# Fitting a nanobody to YgiN

The starting design is a nanobody that lays its CDR3 loop across helices and strands of the target, with CDR1 alongside. The target is the quinol monooxygenase YgiN from Cytophagales, possibly just one domain of it. All structures and binding effects here are computed, and none is measured.

Target sequence: MKTVKVTYKVSSNFAVQNMDNIKAFIEDIKKMNDPAIRYVSYLGSDKQTFTHIASFENDEAQKRFLSLPSFKSFQVKRDESGLEIGQDIDELSLVAATYKLFD

Starting nanobody: EVQLVESGGGLVEAGGSLRLSCVASGLKFDPYAMAWFRQVPGQEREFVSHIRVSDGSTYYADSVKGRFTISRDNAKNAMYLQMNELKPDDTAVYYCAAVLGYVGDYIYAEVVNFWGQGTQVTVSS

Predicted starting complex, target first:
């Protein structure tokens, strides 16, 4: 199991487009119906900072997600938008949870 | 426009050395990782090595460990592959690659965001 946290800050004029781009690749994740992928995206109170938390049961699940055309398109559009703060990527270890991430 | 330009390929005898270079331009922010792949005609691109941009951590395919060294010069925005003890099996087109998001030790070709045009390495017996 692998869990990654990504945090970045977009310009205020890109925030709505960034949310739309996120919704698009999340919809593609939902269509995969893949139980080995857990993905959530949050918008901070400043309306510009995004935090994504993704968990993958195995390397094959991560490969399937990372290769989605809509996700790769999102990555390029985010970076080309002129980020106010570039992405900070942290690999997390699970300490504890009140629910199972994977069955 | 993002461009990755490789150089340093050529013909070398078995046991020899080559140094490949890749210069990236047009990236507004540093990628998460830069990598080398190679391809023999009729085969899929094979992962060779990558370097994580933030901390310089390196990873190698088993077939090249101990013989190849990846490095990066942040000031020149350049990535290098030092290839020592070359074998005929190392003959391939070598590609520079950039990955924008998190990847593990092994990088699958399908997750690469930008590719260079490739440089030929030929190792004669």
């Amino acid at each position: 199991m692998k869990t990654v946290k990504v945090t970045y800050k977009v310009s205020s004029n890109f925030a709505v487009q960034n949310m739309d781009n996120i919704k698009a690749f999340i919809e593609d994740i939902k269509k995969m119906n893949d139980p080995a992928i857990r993905y959530v995206s949050y918008l901070g109170s400043d309306k510009q900072t995004f935090t994504h938390i993704a968990s993958f049961e195995n390397d094959e699940a991560q490969k399937r997600f990372l290769s989605l055309p809509s996700f790769k398109s999102f990555q390029v559009k985010r970076d080309e938008s002129g980020l106010e703060i570039g992405q900070d990527i942290d690999e997390l270890s699970l300490v504890a949870a009140t629910y199972k991430l994977f069955d | 426009e993002v461009q990755l330009v490789e150089s340093g390929g050529g013909l070398v005898e078995a046991g020899g050395s080559l140094r490949l270079s890749c210069v990236a331009s047009g990236l507004k922010f540093d990628p998460y990782a830069m990598a080398w792949f190679r391809q023999v005609p009729g085969q899929e691109r094979e992962f060779v090595s990558h370097i994580r941009v933030s901390d310089g951590s390196t990873y190698y395919a088993d077939s090249v460990k101990g013989r190849f060294t990846i490095s990066r010069d942040n000031a020149k925005n350049a990535m290098y592959l030092q290839m020592n003890e070359l074998k005929p099996d190392d003959t391939a087109v070598y590609y520079c690659a950039a990955v924008l998001g998190y990847v593990g030790d092994y990088i699958y070709a399908e997750v690469v965001n930008f590719w260079g045009q490739g440089t030929q390495v030929t190792v004669s017996s």

Numbering is sequential along each chain, without any antibody scheme. Mutations are always in the binder, and each mutant is built on and compared with the baseline, the best design so far.

## CDR1 and its CDR3 neighbors

Q: Binder K28 contacts target E80, and F29 packs against target G82, L83 and G86. L100 rests on target Q75 and V76, while the backbones of L100 and E110 hydrogen-bond to target Q87 and K72. Any binding benefit from K28→R/F29→L/L100→Q/E110→A?

A: None. It is a large predicted liability, and no reliable pose emerges. With these mutations made together, the blame cannot be assigned.

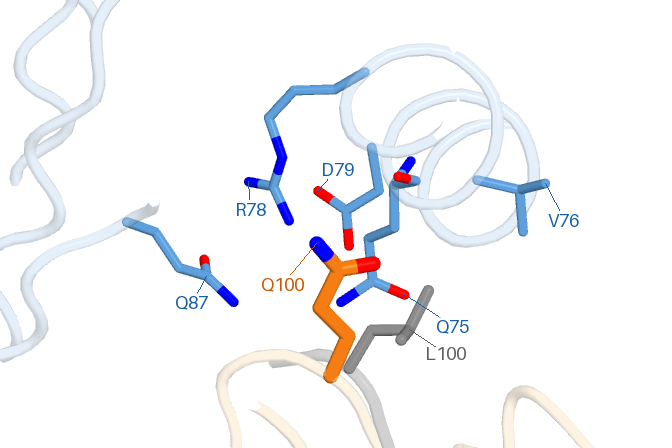
L100→Q, overlaid on the baseline pose near target Q75, V76 and Q87, with the old side chain gray, the new one orange and target residues blue. The close-ups each come from a single predicted structure, whose polar contacts are dashed; the text counts only contacts that most of the models share.

Q: True or false: F29→L alone, replacing the ring against target G82, L83 and G86, would favor binding.

A: False; it is predicted to disfavor binding strongly. The binding mode again becomes uncertain, leaving no contacts to explain why. This mutation could be enough to account for the previous result.

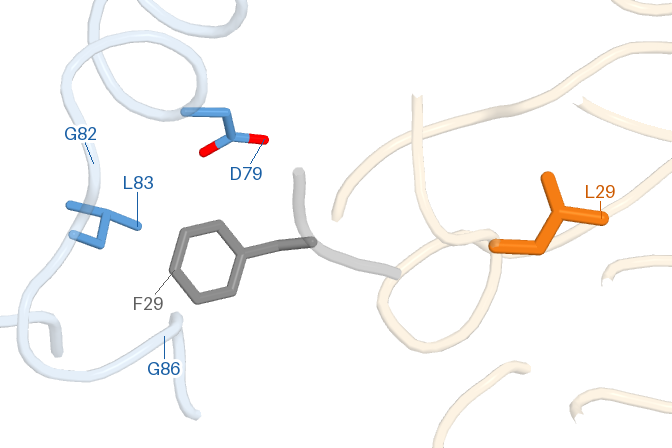
F29→L, overlaid on the baseline pose near target D79, G82, L83 and G86.

Q: Verdict on F29→S, which removes the same ring from target G82, L83 and G86?

A: Beneficial, by prediction, and it becomes the baseline. S29 touches target D79 instead. The old packing is evidently dispensable, and a polar side chain may suit this acidic neighbor better than phenylalanine or leucine.

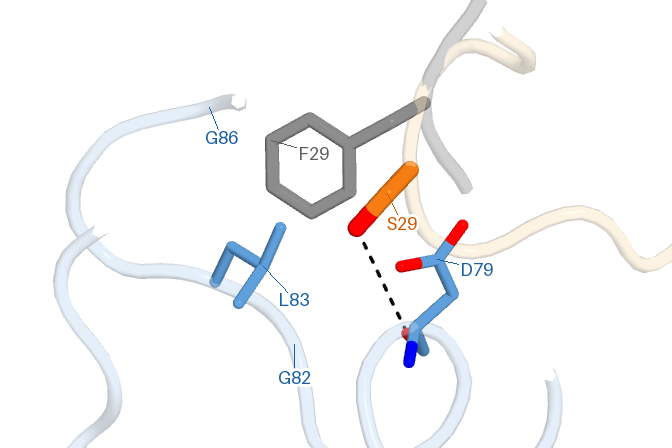
F29→S beside target D79, G82, L83 and G86.

## CDR3 across the helices and strands

Q: Binder L100 lies on target Q75, V76 and D79, and G101 grazes target Q75 and Q87. Y102 packs on target K2, V4, I89 and E91, hydrogen-bonding to the last, and E110's backbone bonds to target K72. What is the expected binding outcome of L100→Y/G101→N/Y102→F/E110→D?

A: Probably much diminished binding. F102 moves to target D59, Q62, K63 and L66, and Y100 hardly reaches the target. N101 bonds to target Q75 and D110 pairs with target K63, but binder V112, N113 and F114 lose their contacts. The loop appears to sit differently, with no single mutation clearly responsible.

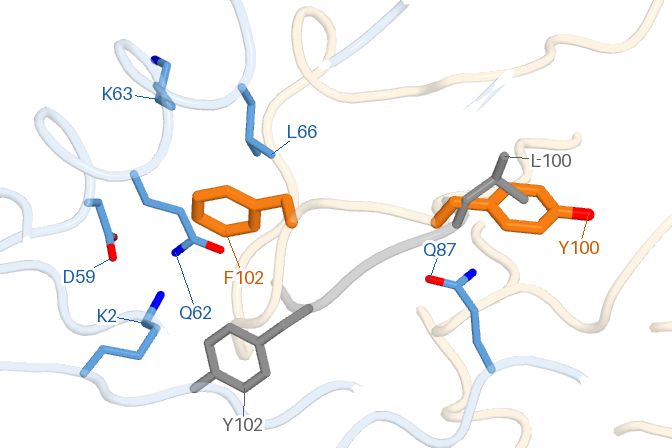
Y102→F and L100→Y, with the old binder overlaid on the new pose, near target K2, D59, Q62, K63, L66 and Q87.

Q: Quick question: does E110→D alone, shortening the residue whose backbone bonds to target K72, improve binding?

A: No, predicted binding stays about the same, and E110 remains. D110 keeps the backbone bond and adds a salt bridge to target K63. Exposed charge pairs often gain little over contact with water, which may apply here.

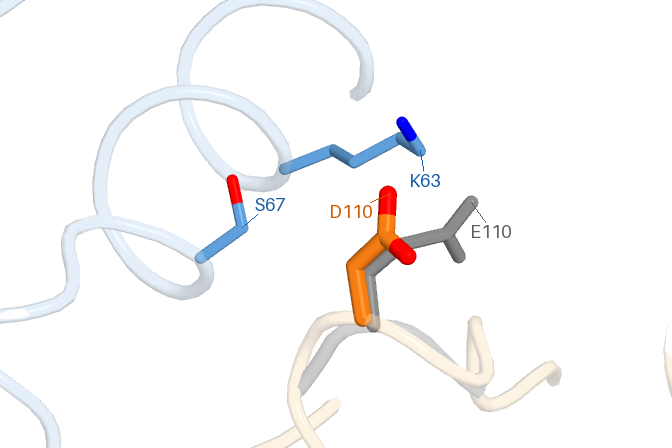
E110→D near target K63 and S67.

Q: Binder G104 only brushes target K2. Any binding benefit from G104→N?

A: Yes, a predicted benefit, and N104 joins the baseline. It hydrogen-bonds to target K2 and Q62. An amide can both donate and accept hydrogen bonds, which probably suits this polar spot between strand and helix.

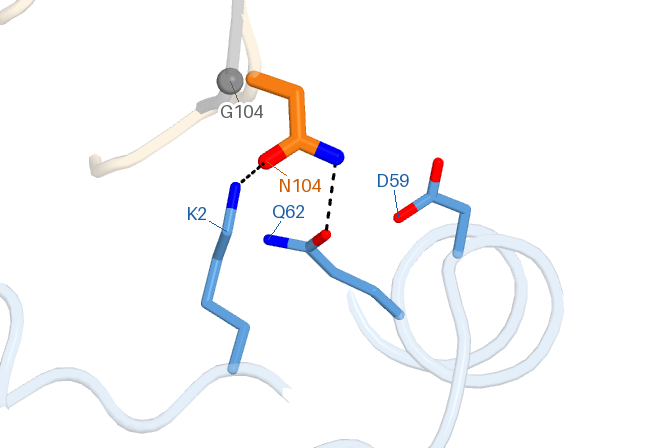
G104→N near target K2, D59 and Q62.

## CDR2 and CDR3 around target Q87 and L66

Q: Binder S54, in CDR2, has no lasting target contact. True or false: S54→R would favor binding.

A: False; predicted binding is essentially unaffected, so the baseline stands. R54 bonds to the backbone of target Q87 and forms a salt bridge with target D88, while binder L100 loses target D79. The cost of immobilizing a long, flexible side chain may offset the new bonds.

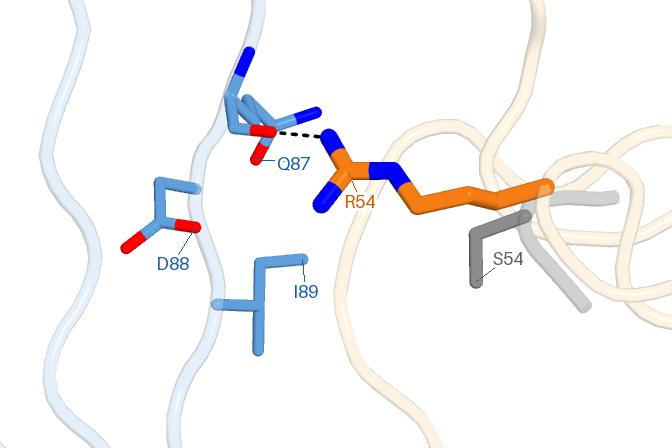
S54→R beside target Q87, D88 and I89.

Q: Binder G101 makes only glancing contact with target Q75 and Q87. Verdict on G101→T?

A: Strongly detrimental in the prediction, so glycine stays. T101 packs on target Q75, and binder L100 loses target D79. The loop may need glycine's backbone freedom, or lack room for a larger residue between L100 and Y102.

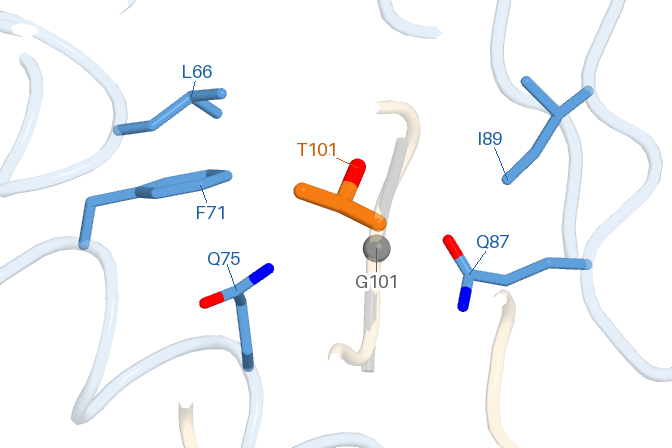
G101→T among target L66, F71, Q75, Q87 and I89.

Q: Binder S54 and S57 have no steady partners, Y108 leans on target K63, and V111 on target L66. What is the expected binding outcome of S54→R/S57→K/Y108→F/V111→A?

A: Probably improved binding, and all four mutations enter the baseline. F108 spreads over target D59, Q62 and K63, A111 still meets target L66, R54 bonds to the target Q87 backbone, and K57 stays free.

Binder L100 gains a backbone bond to target R78, and E110 now packs on target K63, though some packing by L100, Y102 and F114 disappears. A closer fit against the helix is plausible, but the credit belongs to the set.

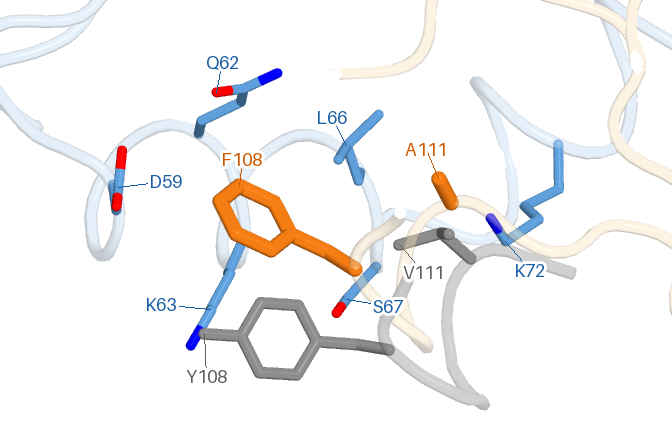
Y108→F and V111→A near target D59, Q62, K63, L66, S67 and K72.

## Along CDR3 and the helical face

Q: Binder V112 bonds to target K72 through its backbone. Does V112→P make the binder bind better?

A: No, predicted binding hardly moves, and V112 is kept. Proline, which has no backbone NH, barely reaches target K72. Binder A111 takes up a backbone bond to that lysine while leaving target L66, which may compensate.

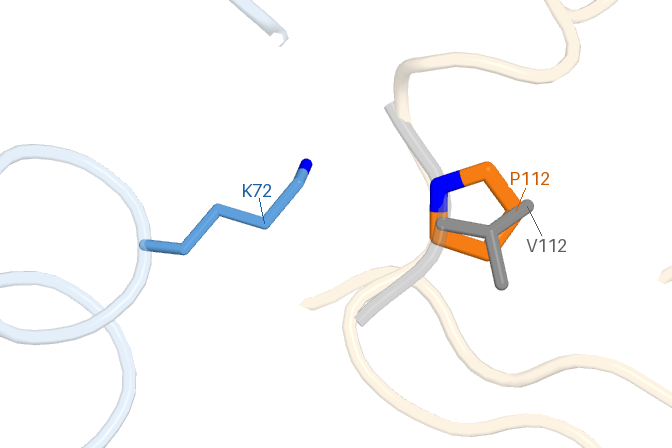
V112→P beside target K72.

Q: Binder L100 packs on target Q75 and V76, with backbone bonds to target R78 and Q87. G101 skims the surface, N104 bonds to target Q62, and F108 covers target D59, Q62 and K63. Any binding benefit from L100→S/G101→V/N104→K/F108→L?

A: None. The set is a large predicted liability. S100 trades leucine's contacts for a hydrogen bond to target D79, K104 loses target Q62, and L108 keeps only target K63. V101 gains packing on target L66 and F71 but, like threonine, may distort the loop. Any of these could contribute.

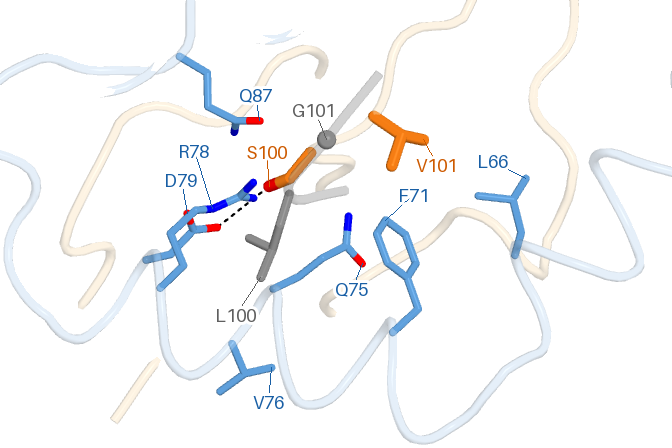
L100→S and G101→V near target L66, F71, Q75, V76, D79 and Q87.

Q: Binder E110 now packs on target K63 as well as bonding to target K72. True or false: on this baseline, E110→D would favor binding.

A: False; it is predicted to disfavor binding and is dropped. D110 keeps the backbone bond but shifts to target L66 and S67. Packing gained by binder S29, L100 and F114 does not make up for the change. The same mutation was neutral earlier, so glutamate's extra length may matter only once it lies against target K63.

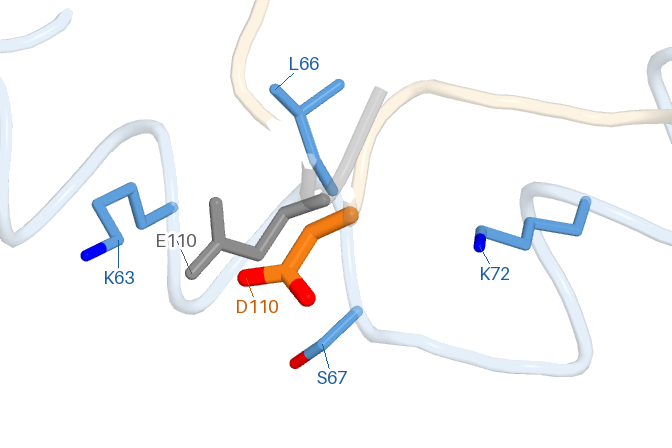
E110→D near target K63, L66, S67 and K72.

## The rim at CDR1 and CDR2

Q: Binder R54 hydrogen-bonds to the backbone of target Q87. Verdict on R54→N?

A: Predicted neutral, so R54 stays. The shorter N54 finds no steady partner. Together with the neutral S54→R, this suggests that the arginine's bond contributes little.

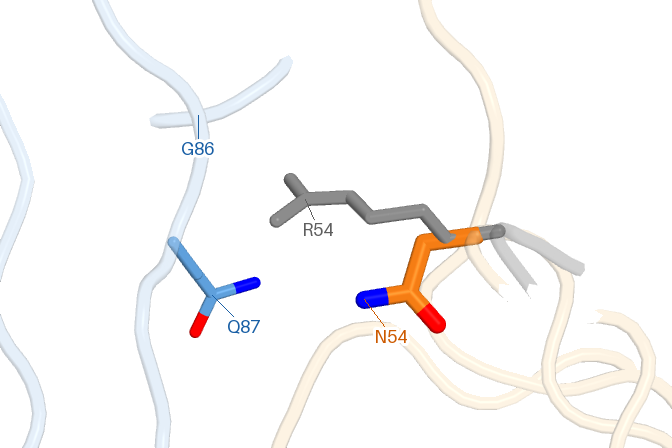
R54→N near target G86 and Q87.

Q: Binder S29 now makes only faint contact with target D79. What is the expected binding outcome of S29→Y?

A: Probably unchanged binding, and serine is retained. Y29 packs on target D79 and E80, while binder K28 loses E80, perhaps an even trade. Small size is therefore not required here. Serine and tyrosine share a hydroxyl, but the contacts do not explain why leucine fares so poorly.

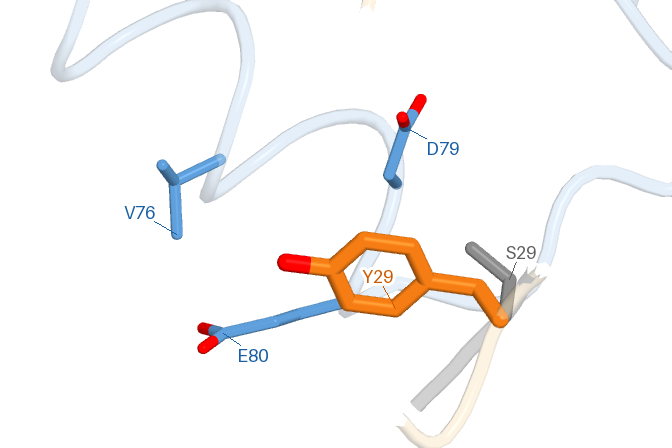
S29→Y near target V76, D79 and E80.

Q: Binder Y32 packs on target I89, and R54 bonds to target Q87. L100 sits on target Q75 and V76, and F108 on target D59, Q62 and K63. Does Y32→S/R54→G/L100→V/F108→Q improve binding?

A: No, it is predicted to bind far worse. S32 and Q108 only graze the target, G54 has no partner, and V100 loses target V76 and the backbone bond to target R78. Binder Y102 and N104 also lose hydrogen bonds, to target K2 and Q62. A new salt bridge from binder E110 to target K63 seems unable to replace so much packing.

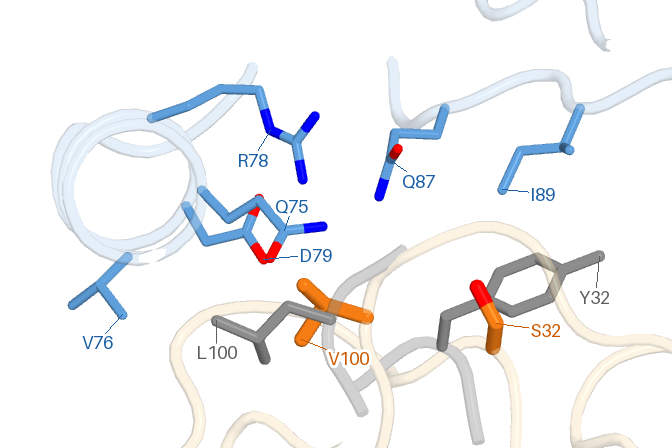
L100→V and Y32→S near target Q75, V76, R78, Q87 and I89.

Q: Any binding benefit from Y32→L alone, replacing the ring that rests on target I89?

A: No benefit and no harm are predicted, and Y32 remains. L32 packs on target Q87 instead. This position seems able to use either neighboring surface and does not need a ring.

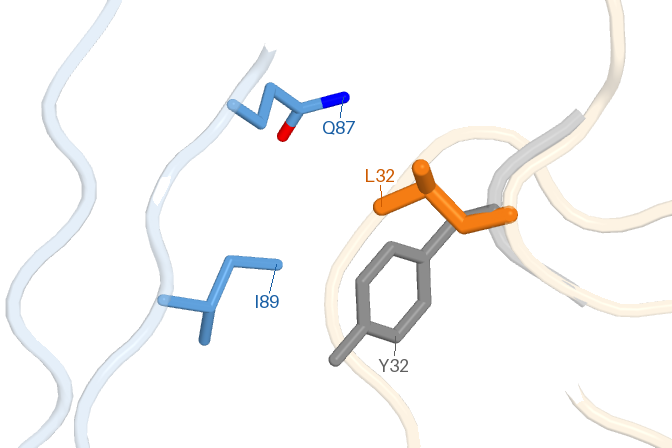
Y32→L beside target Q87 and I89.

## CDR3 around target K63

Q: Binder F108 spans target D59, Q62 and K63. True or false: F108→L alone would favor binding.

A: False; predicted binding weakens, so F108 stays. L108 keeps target Q62 and K63 but loses D59, and binder R54 loses its bond to target Q87. A broad, flat ring probably covers the carbon portions of these polar side chains better than leucine can.

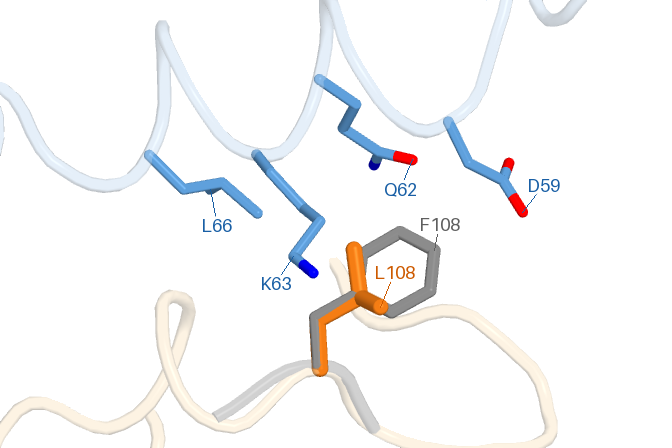
F108→L against target D59, Q62, K63 and L66.

Q: Binder E110 packs on target K63, with its backbone bonded to target K72. Verdict on E110→W?

A: Severely detrimental by prediction, and no dependable pose is found. A bulky, uncharged indole may fit poorly between these lysines, but that is an inference without contacts to support it.

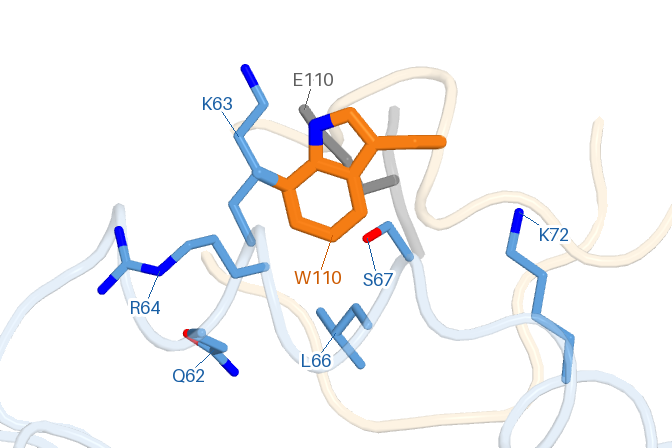
E110→W near target Q62, K63, R64, L66, S67 and K72.

## What this target wants

The best design carries F29→S/S54→R/S57→K/G104→N/Y108→F/V111→A. It is predicted to bind far better than the start, with a confidently modelled interface.

Final nanobody: EVQLVESGGGLVEAGGSLRLSCVASGLKSDPYAMAWFRQVPGQEREFVSHIRVRDGKTYYADSVKGRFTISRDNAKNAMYLQMNELKPDDTAVYYCAAVLGYVNDYIFAEAVNFWGQGTQVTVSS

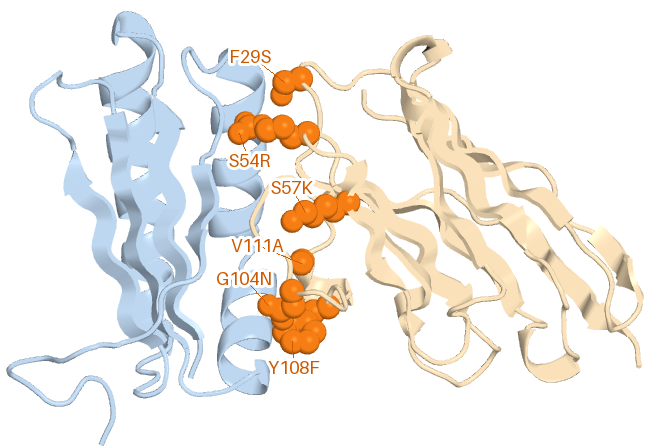
The whole final complex, with the target pale blue, the binder pale orange and the side chains that differ from the start as orange spheres.

The predictions favor an interface carried by CDR3. Binder L100 packs on target Q75 and V76, while Y102 lies on the strand residues K2, V4 and I89 and hydrogen-bonds to K2 and E91. Both look worth keeping, though neither is mutated alone. Between them, glycine is preferred at 101.

Toward target Q62 and K63, the predictions favor a hydrogen-bonding amide at binder 104, an aromatic ring at 108 and glutamate at 110. Nearby, binder A111 touches target L66, the backbones of E110 and V112 bond to target K72, and N113 bonds to target Q75.

The rim is more tolerant, accepting serine or tyrosine at binder 29, tyrosine or leucine at 32, and several polar residues at 54. The computed results argue against leucine at 29 or 108, threonine at 101, and tryptophan or, in the final setting, aspartate at 110. They also give little reason to chase extra salt bridges at the expense of CDR3's fit.